# Designing a minibinder against a Faecalibacterium four helix bundle protein

The target is a four helix bundle protein from Faecalibacterium.

Target sequence: MREDKLAERSMEFAVQIIELTKTLRMRKEFIMANQIGRSGTSIGANIREAHYAQSRDDFVSKLEIALKEANETDYWLELLFRTGYLPDQQFRQLRAQCVELRVLLIASCRTAKQKPHS

Starting minibinder: MDELFKKFKKFFKKNKKNLSEEEKKAFEKIRAFLEKLEKADKKDFDDLKADFYDFLASTFSFFYENGLSDMKLDLLLFAISELREIEREKR

Predicted structure:
Amino acid sequence: MREDKLAERSMEFAVQIIELTKTLRMRKEFIMANQIGRSGTSIGANIREAHYAQSRDDFVSKLEIALKEANETDYWLELLFRTGYLPDQQFRQLRAQCVELRVLLIASCRTAKQKPHS
Amino acid sequence: MDELFKKFKKFFKKNKKNLSEEEKKAFEKIRAFLEKLEKADKKDFDDLKADFYDFLASTFSFFYENGLSDMKLDLLLFAISELREIEREKR
């Protein structure tokens, strides 16, 4: 199911974000490490919260928050790349995972919003 | 392989009358890239996969800025799904 993919992919991404933050802190880059650490791990946290949603509106709300965090994470990845803190190969890999999450989240939100009213 | 071609044919037949020229070009590029990935040796696969994801990221950004229709989203979902299947087959 798409939700199972979201949970799996967001956890894989969060693990890699944490590893990146360790590297950034060793290089004494703390500002972006803190920001991407929060936004990058919040994607999966909100996807998990969506599993416990009590209504369709709550479910969509949690996935929209996860999408917002993924969009923010995309910004931090680009900034880290442009400032030389994120090598090209690692940037390409993380951006790819972030794009996959964004596409899946957009699709999940649209599907949930298109269900019949009751 | 025959399965990949069959999946492309099914997707294209289902959607071809509704594809803009922009979407048709993206679909053909996705198809060509996935065929290259499927035929790749294990030693080349990771580099080609990175190139494919770069292409998808650029395509997503372009679609998002120019209007991410349901058709464009379905195309991106198809590409991601097929990439994941090819990855599994290469293991």

Every structure here is a computer model, and every effect on binding is predicted from those models rather than measured.

## 1. A57G

Q: What does A57G do in the binder's third helix?

A: It is computed to be unfavorable. Ala57 rests against the target's Arg95, whereas glycine only grazes Arg95 and Val99. In this setting the lost methyl group may matter, and the starting sequence remains the working design.

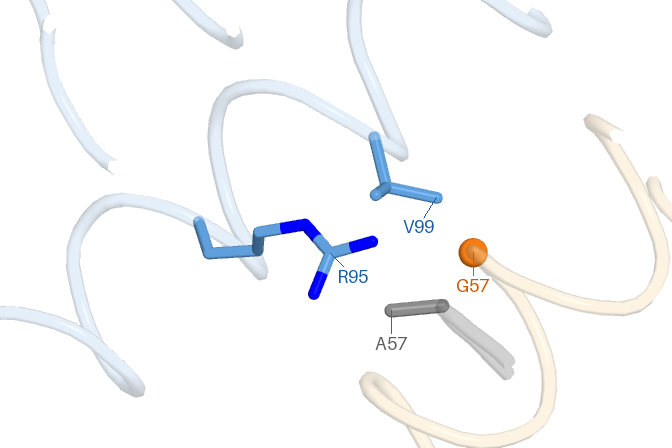
A57G beside the target's Arg95 and Val99, with the old side chain gray, the new one orange and target residues blue. In every panel, a dashed line is a polar contact in that particular model; the description keeps to bonds found in a majority of the models.

## 2. Y64E

Q: How does Y64E, further along helix 3, fare?

A: The replacement is computed to be favorable. Tyr64 hardly reaches the target's Ile106, while glutamate forms a salt bridge with the target's Arg102. Trading an underused ring for a complementary charge probably explains the gain. Y64E enters the working design.

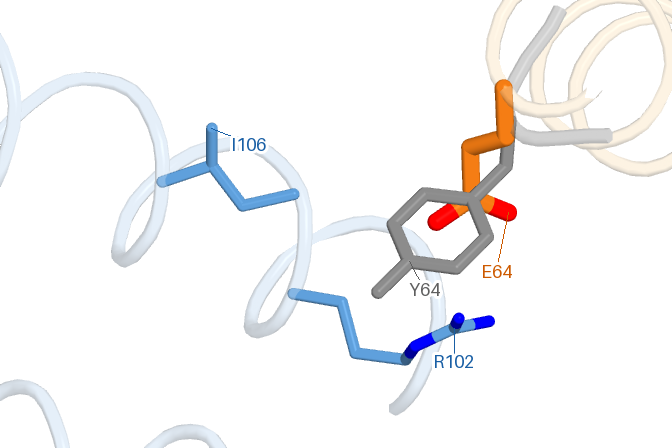
Y64E with the target's Arg102 and Ile106.

## 3. L76A+F78E

Q: What happens with L76A+F78E in helix 4?

A: Together they are computed to be unfavorable and are dropped. Leu76 packs against the target's Val103, which alanine scarcely reaches, and the binder's Phe60 also loses hold of Val103 and Arg102. Position 78 has no lasting target contact with either residue. Thinner packing is a plausible cause, though this design cannot separate the replacements.

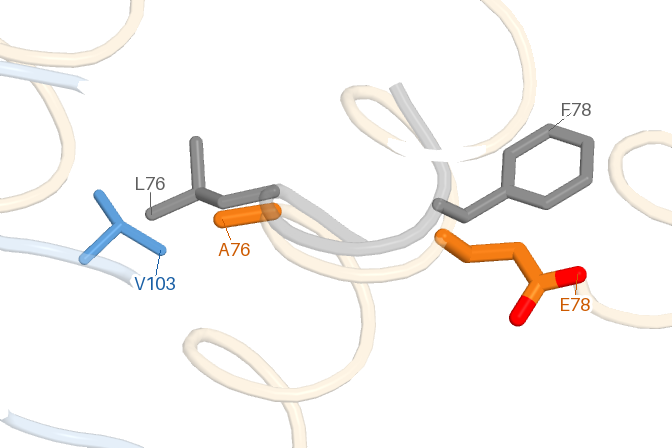
L76A+F78E, shown with the target's Val103.

## 4. A50Y+F60L

Q: What comes of A50Y+F60L, both in helix 3?

A: This pair is computed to be favorable. Ala50 only brushes the target's Arg92, but tyrosine lies across Arg92, Gln93 and Ala96. Leu60 keeps the contact with the target's Arg102 while giving up those Phe60 made with Val103 and Ile106. The tyrosine's wider coverage may help, but the credit belongs to the pair, and both are carried forward.

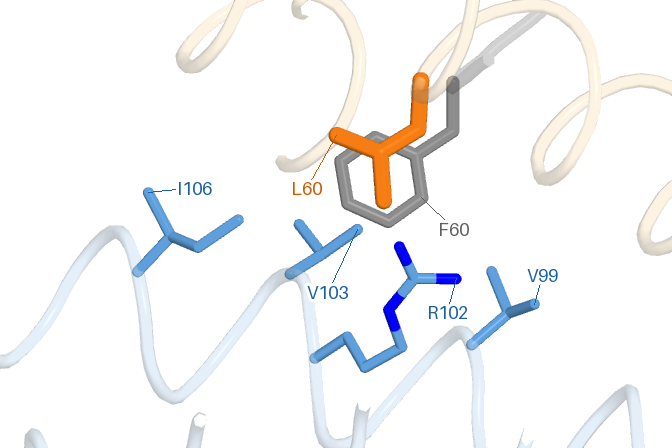
F60L with the target's Val99, Arg102, Val103 and Ile106.

## 5. Y53N+D70Y

Q: How does the binder respond to Y53N+D70Y?

A: The combination is computed to be strongly unfavorable. In the working design, Tyr53 in helix 3 covers the target's Ala96 and Val99 and hydrogen bonds to Glu100, while Asp70 in helix 4 pairs with the target's Arg110. The variant cannot be placed reliably on the target, so its contacts are unknown. Losing the ring, the charge or both could be responsible, and neither replacement is kept.

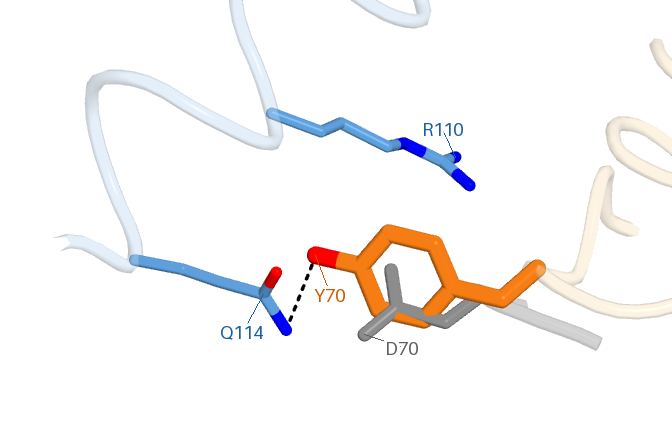
D70Y with the target's Arg110 and Gln114.

## 6. L60M

Q: Does L60M suit the surface around the target's Arg102?

A: L60M is computed to be unfavorable, so leucine stays. Methionine keeps the Arg102 contact and adds the target's Val103. Elsewhere, the binder's Tyr50 leaves Ala96, Ala57 leaves Val99, and Tyr53 loses its hydrogen bond to Glu100. The longer, more flexible side chain may fit less well despite its extra reach.

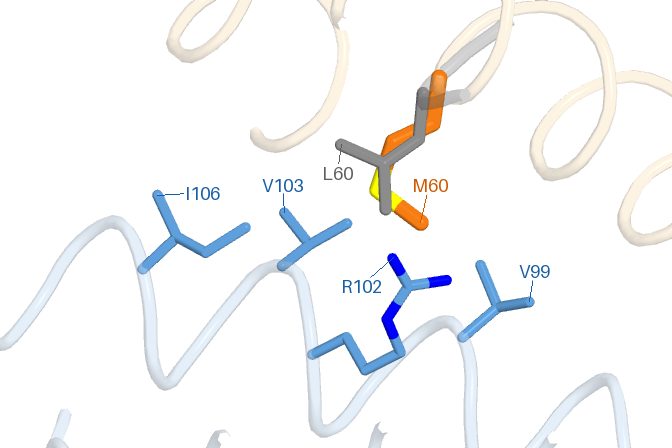
L60M among the target's Val99, Arg102, Val103 and Ile106.

## 7. E64N

Q: What is the effect of E64N?

A: The effect is computed to be unfavorable. Asparagine is shorter and uncharged, and the salt bridge to the target's Arg102 gives way to a glancing contact. With both tyrosine and asparagine trailing glutamate, charge and reach seem to count here. Glu64 is retained.

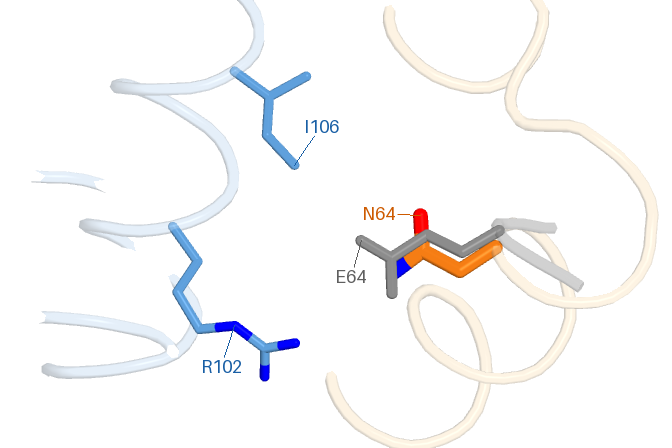
E64N near the target's Arg102 and Ile106.

## 8. L48Y+A57G

Q: What about L48Y+A57G in helix 3?

A: The pair is computed to be favorable and joins the working design. Neither residue at position 48 steadily touches the target, and Gly57 gives up most of alanine's packing on the target's Val99. The binder's Asp47 gains hydrogen bonds to Gln89 and Arg92, and its Tyr50 moves onto Gln89 and off Ala96. The binder's Asp54 loses its salt bridge to Arg92, and Tyr53 its hydrogen bond to Glu100.

These mixed shifts do not clearly explain the gain. A57G alone was unfavorable in the starting sequence, so its effect may depend on its neighbors.

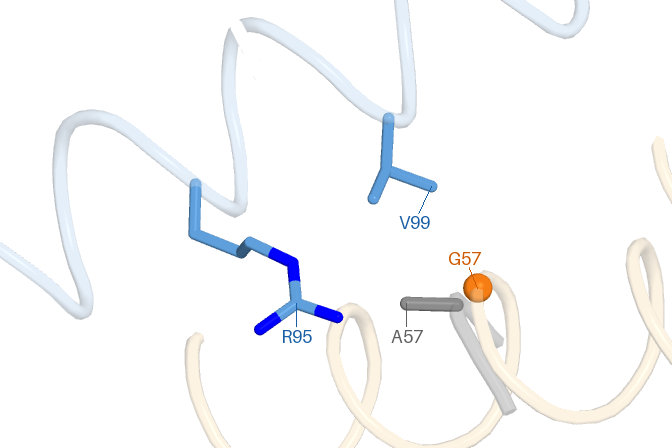
A57G with the target's Arg95 and Val99.

## 9. S61T+R91Q

Q: Where does S61T+R91Q leave the design?

A: It is computed to be about neutral, and the working design is unchanged. Serine and threonine at position 61 in helix 3 both just skim the target's Arg102. Position 91, at the binder's tail, has no persistent target contact as arginine or glutamine.

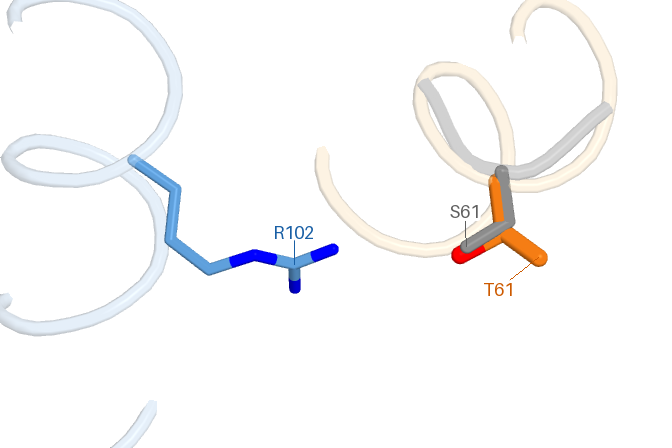
S61T next to the target's Arg102.

## 10. Y50G

Q: How does Y50G affect the interface?

A: Y50G is computed to be unfavorable. Tyr50 spreads over the target's Gln89, Arg92 and Gln93, while glycine barely meets Arg92. The binder's Asp47 also loses its hydrogen bond to Gln89, although Asp54 regains its salt bridge to Arg92. A broad ring seems to suit these long polar side chains, and tyrosine stays.

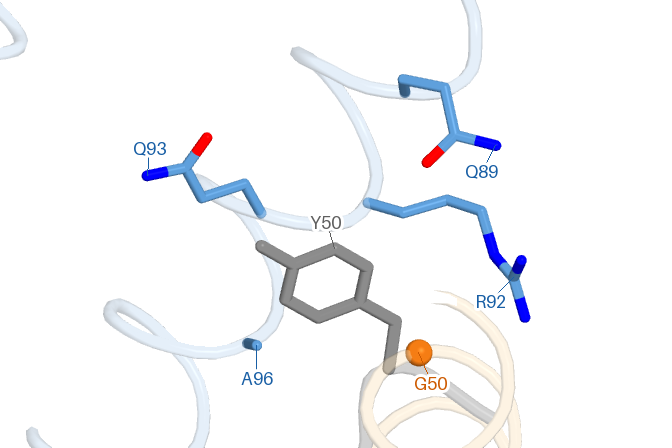
Y50G with the target's Gln89, Arg92, Gln93 and Ala96.

## 11. L76A

Q: What does L76A do by itself?

A: Alone, it is computed to be unfavorable and is set aside. Alanine again falls short of the target's Val103. The binder's Leu60 shifts from Ile106 to Val103, and the backbone hydrogen bonds to the target's Arg110 move from the binder's loop residues Leu68 and Ser69 to Asp70. Leucine's nonpolar bulk appears to matter for covering the valine.

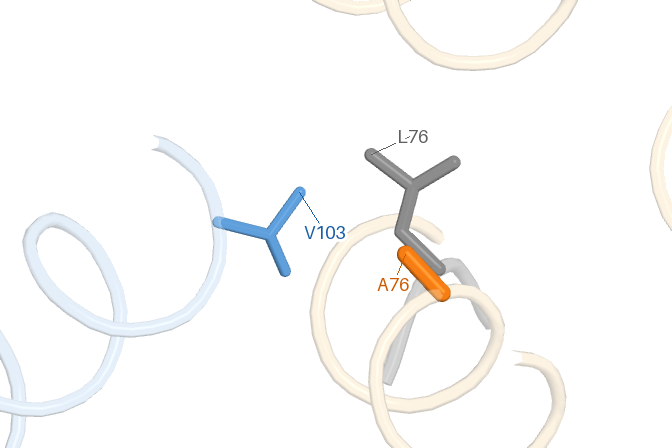
L76A opposite the target's Val103.

## 12. S61T

Q: And S61T on its own?

A: This replacement is computed to make little difference. Threonine adds a methyl group but, like serine, stays at the fringe of the target's Arg102. The working design keeps Ser61.

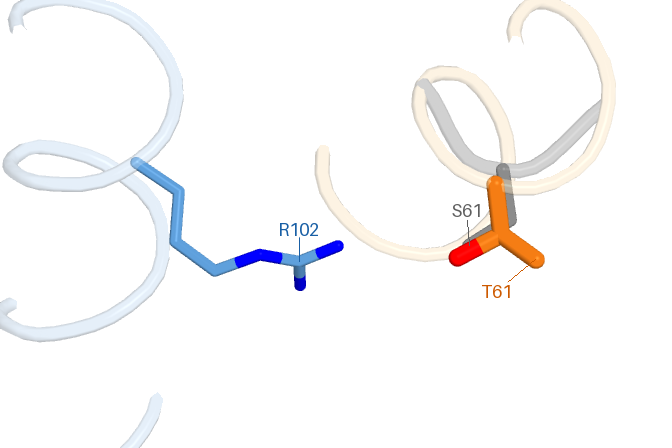
S61T and the target's Arg102.

## 13. L76A+L77V

Q: How do the neighboring replacements L76A+L77V fare?

A: They are computed to be unfavorable, and both leucines stay. Leu76 and Leu77 pack on the target's Val103, with Leu77 also covering Ala107, and the shorter side chains only graze this patch. The binder's Asp47 also loses its bonds to Arg92. Since L76A is unfavorable alone, valine's share is unclear.

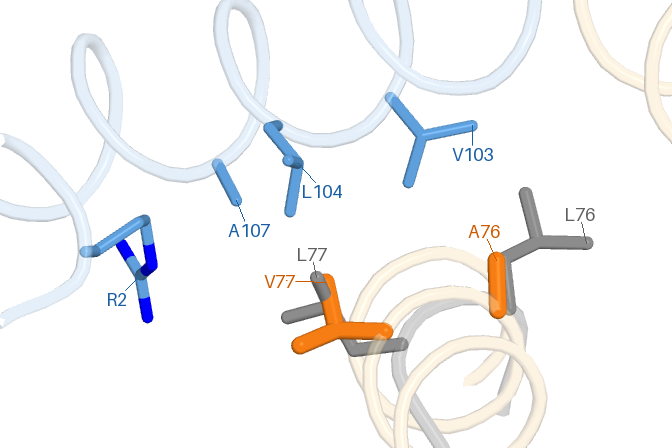
L76A+L77V with the target's Arg2, Val103, Leu104 and Ala107.

## 14. Y53R

Q: What follows from Y53R, opposite the target's Glu100?

A: The replacement is computed to be strongly unfavorable and is dropped. Tyr53 packs across the target's Ala96, Val99 and Glu100, while arginine keeps only Ala96 and forms no salt bridge with Glu100. The binder's Asp47 loses its hold on Gln89 and Arg92 as well. A flexible, charged chain is probably a poor substitute for a flat ring on this partly nonpolar surface.

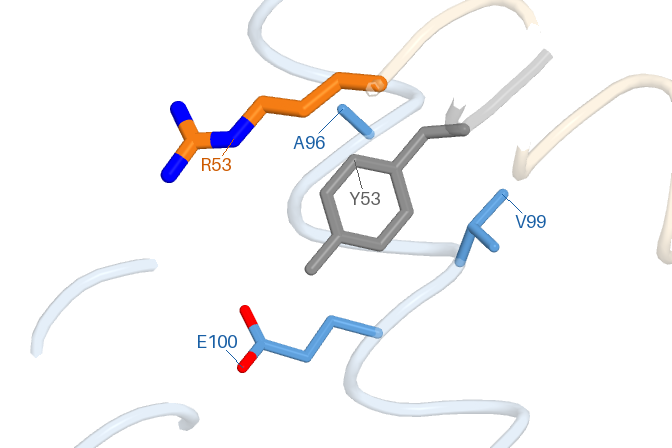
Y53R with the target's Ala96, Val99 and Glu100.

## 15. L60E+L77Y

Q: What does L60E+L77Y do across helices 3 and 4?

A: This design is computed to be strongly unfavorable. Leu60 packs on the target's Arg102 and Ile106, but glutamate finds no stable contact despite the nearby arginine. Tyr77 meets the target's Leu104 instead of Val103 and Ala107, and the binder's Leu76 also comes off Val103. Disrupted nonpolar packing is the likely cause, though either replacement could drive it. Neither is carried forward.

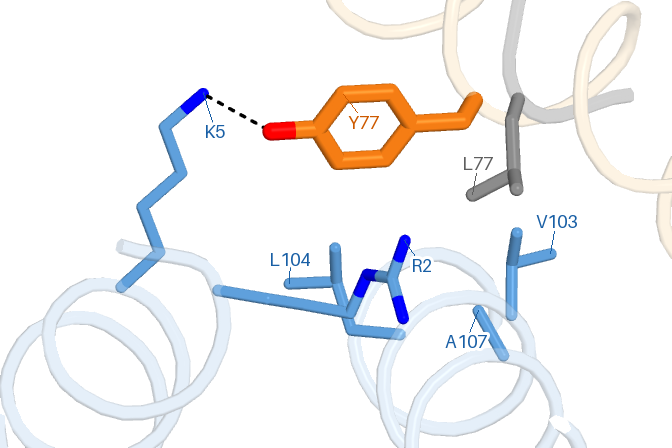
L77Y with the target's Arg2, Lys5, Val103, Leu104 and Ala107.

## 16. L60M

Q: How does L60M fare with Tyr48 and Gly57 now in the binder?

A: It is again computed to be unfavorable. Methionine holds the target's Arg102 but exchanges Ile106 for Val103. Leucine comes out ahead in both backgrounds, perhaps because its branched shape fits better, and it remains in place.

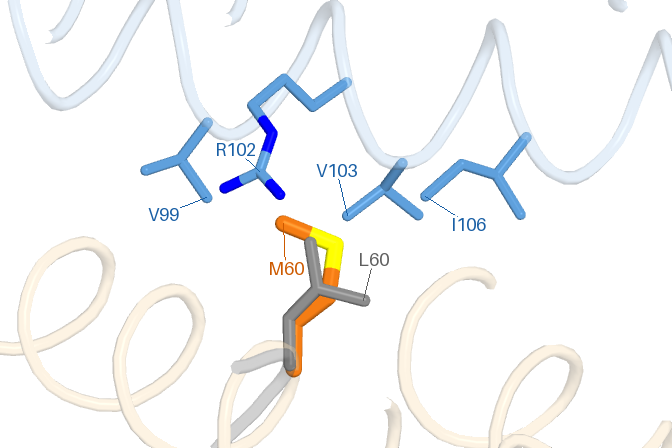
L60M with the target's Val99, Arg102, Val103 and Ile106.

## 17. L60S+R84N

Q: What is the result of L60S+R84N?

A: The result is computed to be strongly unfavorable, and both are discarded. Ser60 hydrogen bonds to the target's Arg102 but loses leucine's packing there and on Ile106. In helix 4, Asn84 avoids Arg84's close approach to the like-charged target Arg9, yet gives up packing on it and turns a salt bridge with Glu100 into a hydrogen bond. The binder's Leu76 also leaves Val103. The new hydrogen bonds apparently cannot make up for these combined losses.

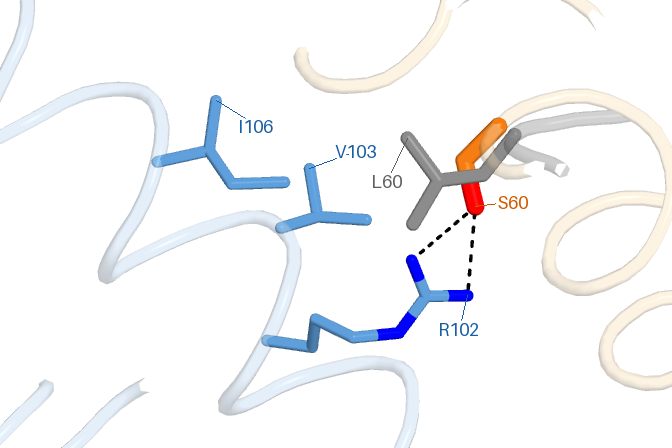
L60S with the target's Arg102, Val103 and Ile106.

## 18. Y50D

Q: How does Y50D fare beside the target's Arg92?

A: It is computed to be unfavorable, so Tyr50 stays. Aspartate touches Arg92 without forming a salt bridge and misses the target's Gln89 and Gln93. The binder's Asp47 loses its bonds to Gln89 and Arg92, while Asp54 pairs with Arg92 again. As with glycine, the lost coverage seems to be what matters.

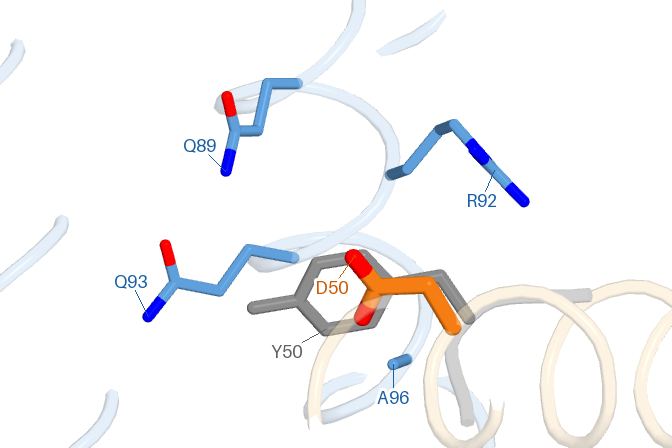
Y50D with the target's Gln89, Arg92, Gln93 and Ala96.

## 19. Y53F

Q: What changes with Y53F?

A: The replacement is computed to be roughly neutral. Phenylalanine packs on the target's Ala96, Val99 and Glu100 just as tyrosine does. Set against the arginine result, this suggests that the ring matters and the hydroxyl adds little. The working design keeps Tyr53.

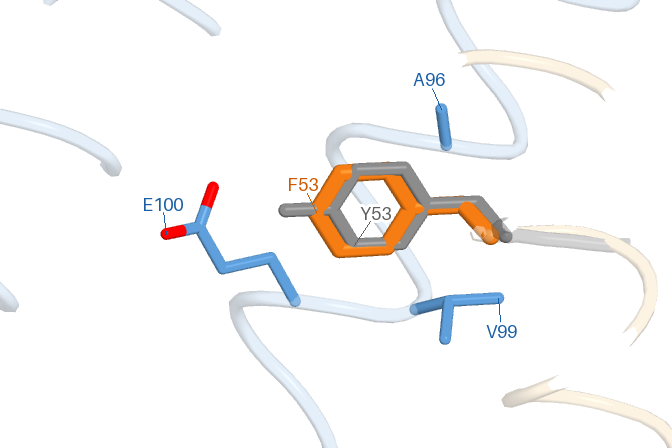
Y53F with the target's Ala96, Val99 and Glu100.

## The best design

The best design carries L48Y+A50Y+A57G+F60L+Y64E. It is computed to be far more favorable than the start, and its interface is modelled with confidence.

Final sequence: MDELFKKFKKFFKKNKKNLSEEEKKAFEKIRAFLEKLEKADKKDFDDYKYDFYDFLGSTLSFFEENGLSDMKLDLLLFAISELREIEREKR

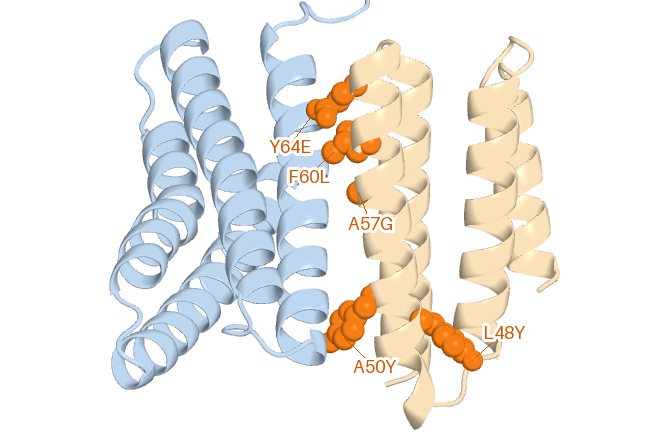
The whole final complex, with the target pale blue, the binder pale orange and side chains that differ from the start as orange spheres.

## What this target wants

The predictions favor a binder that covers the target helix running from Gln89 to Arg110. In binder helix 3, they favor tyrosine at position 50 over the target's Gln89, Arg92 and Gln93, and tyrosine or phenylalanine at 53 over Ala96, Val99 and Glu100. Leucine is preferred at 60, against Arg102 and Ile106. In helix 4, the binder's Leu73, Leu76, Leu77 and Ile80 cover the patch around the target's Val103 and Ala107, with the most direct evidence for Leu76.

Charged partners flank this packing. The binder's Asp47 and Asp51 pair with the target's Arg92, Asp70 with Arg110, and Arg84 with Glu100, though none was replaced alone. Glutamate is favored at binder position 64, even though its salt bridge to Arg102 is not a steady feature of the final model.

The predictions argue against shrinking binder positions 50 or 76, removing the ring at 53, and placing methionine at 60. Polar residues at 60 also fare poorly, though they were tried only in pairs. Above all, they disfavor giving up a well-packed side chain just because an opposite charge lies nearby.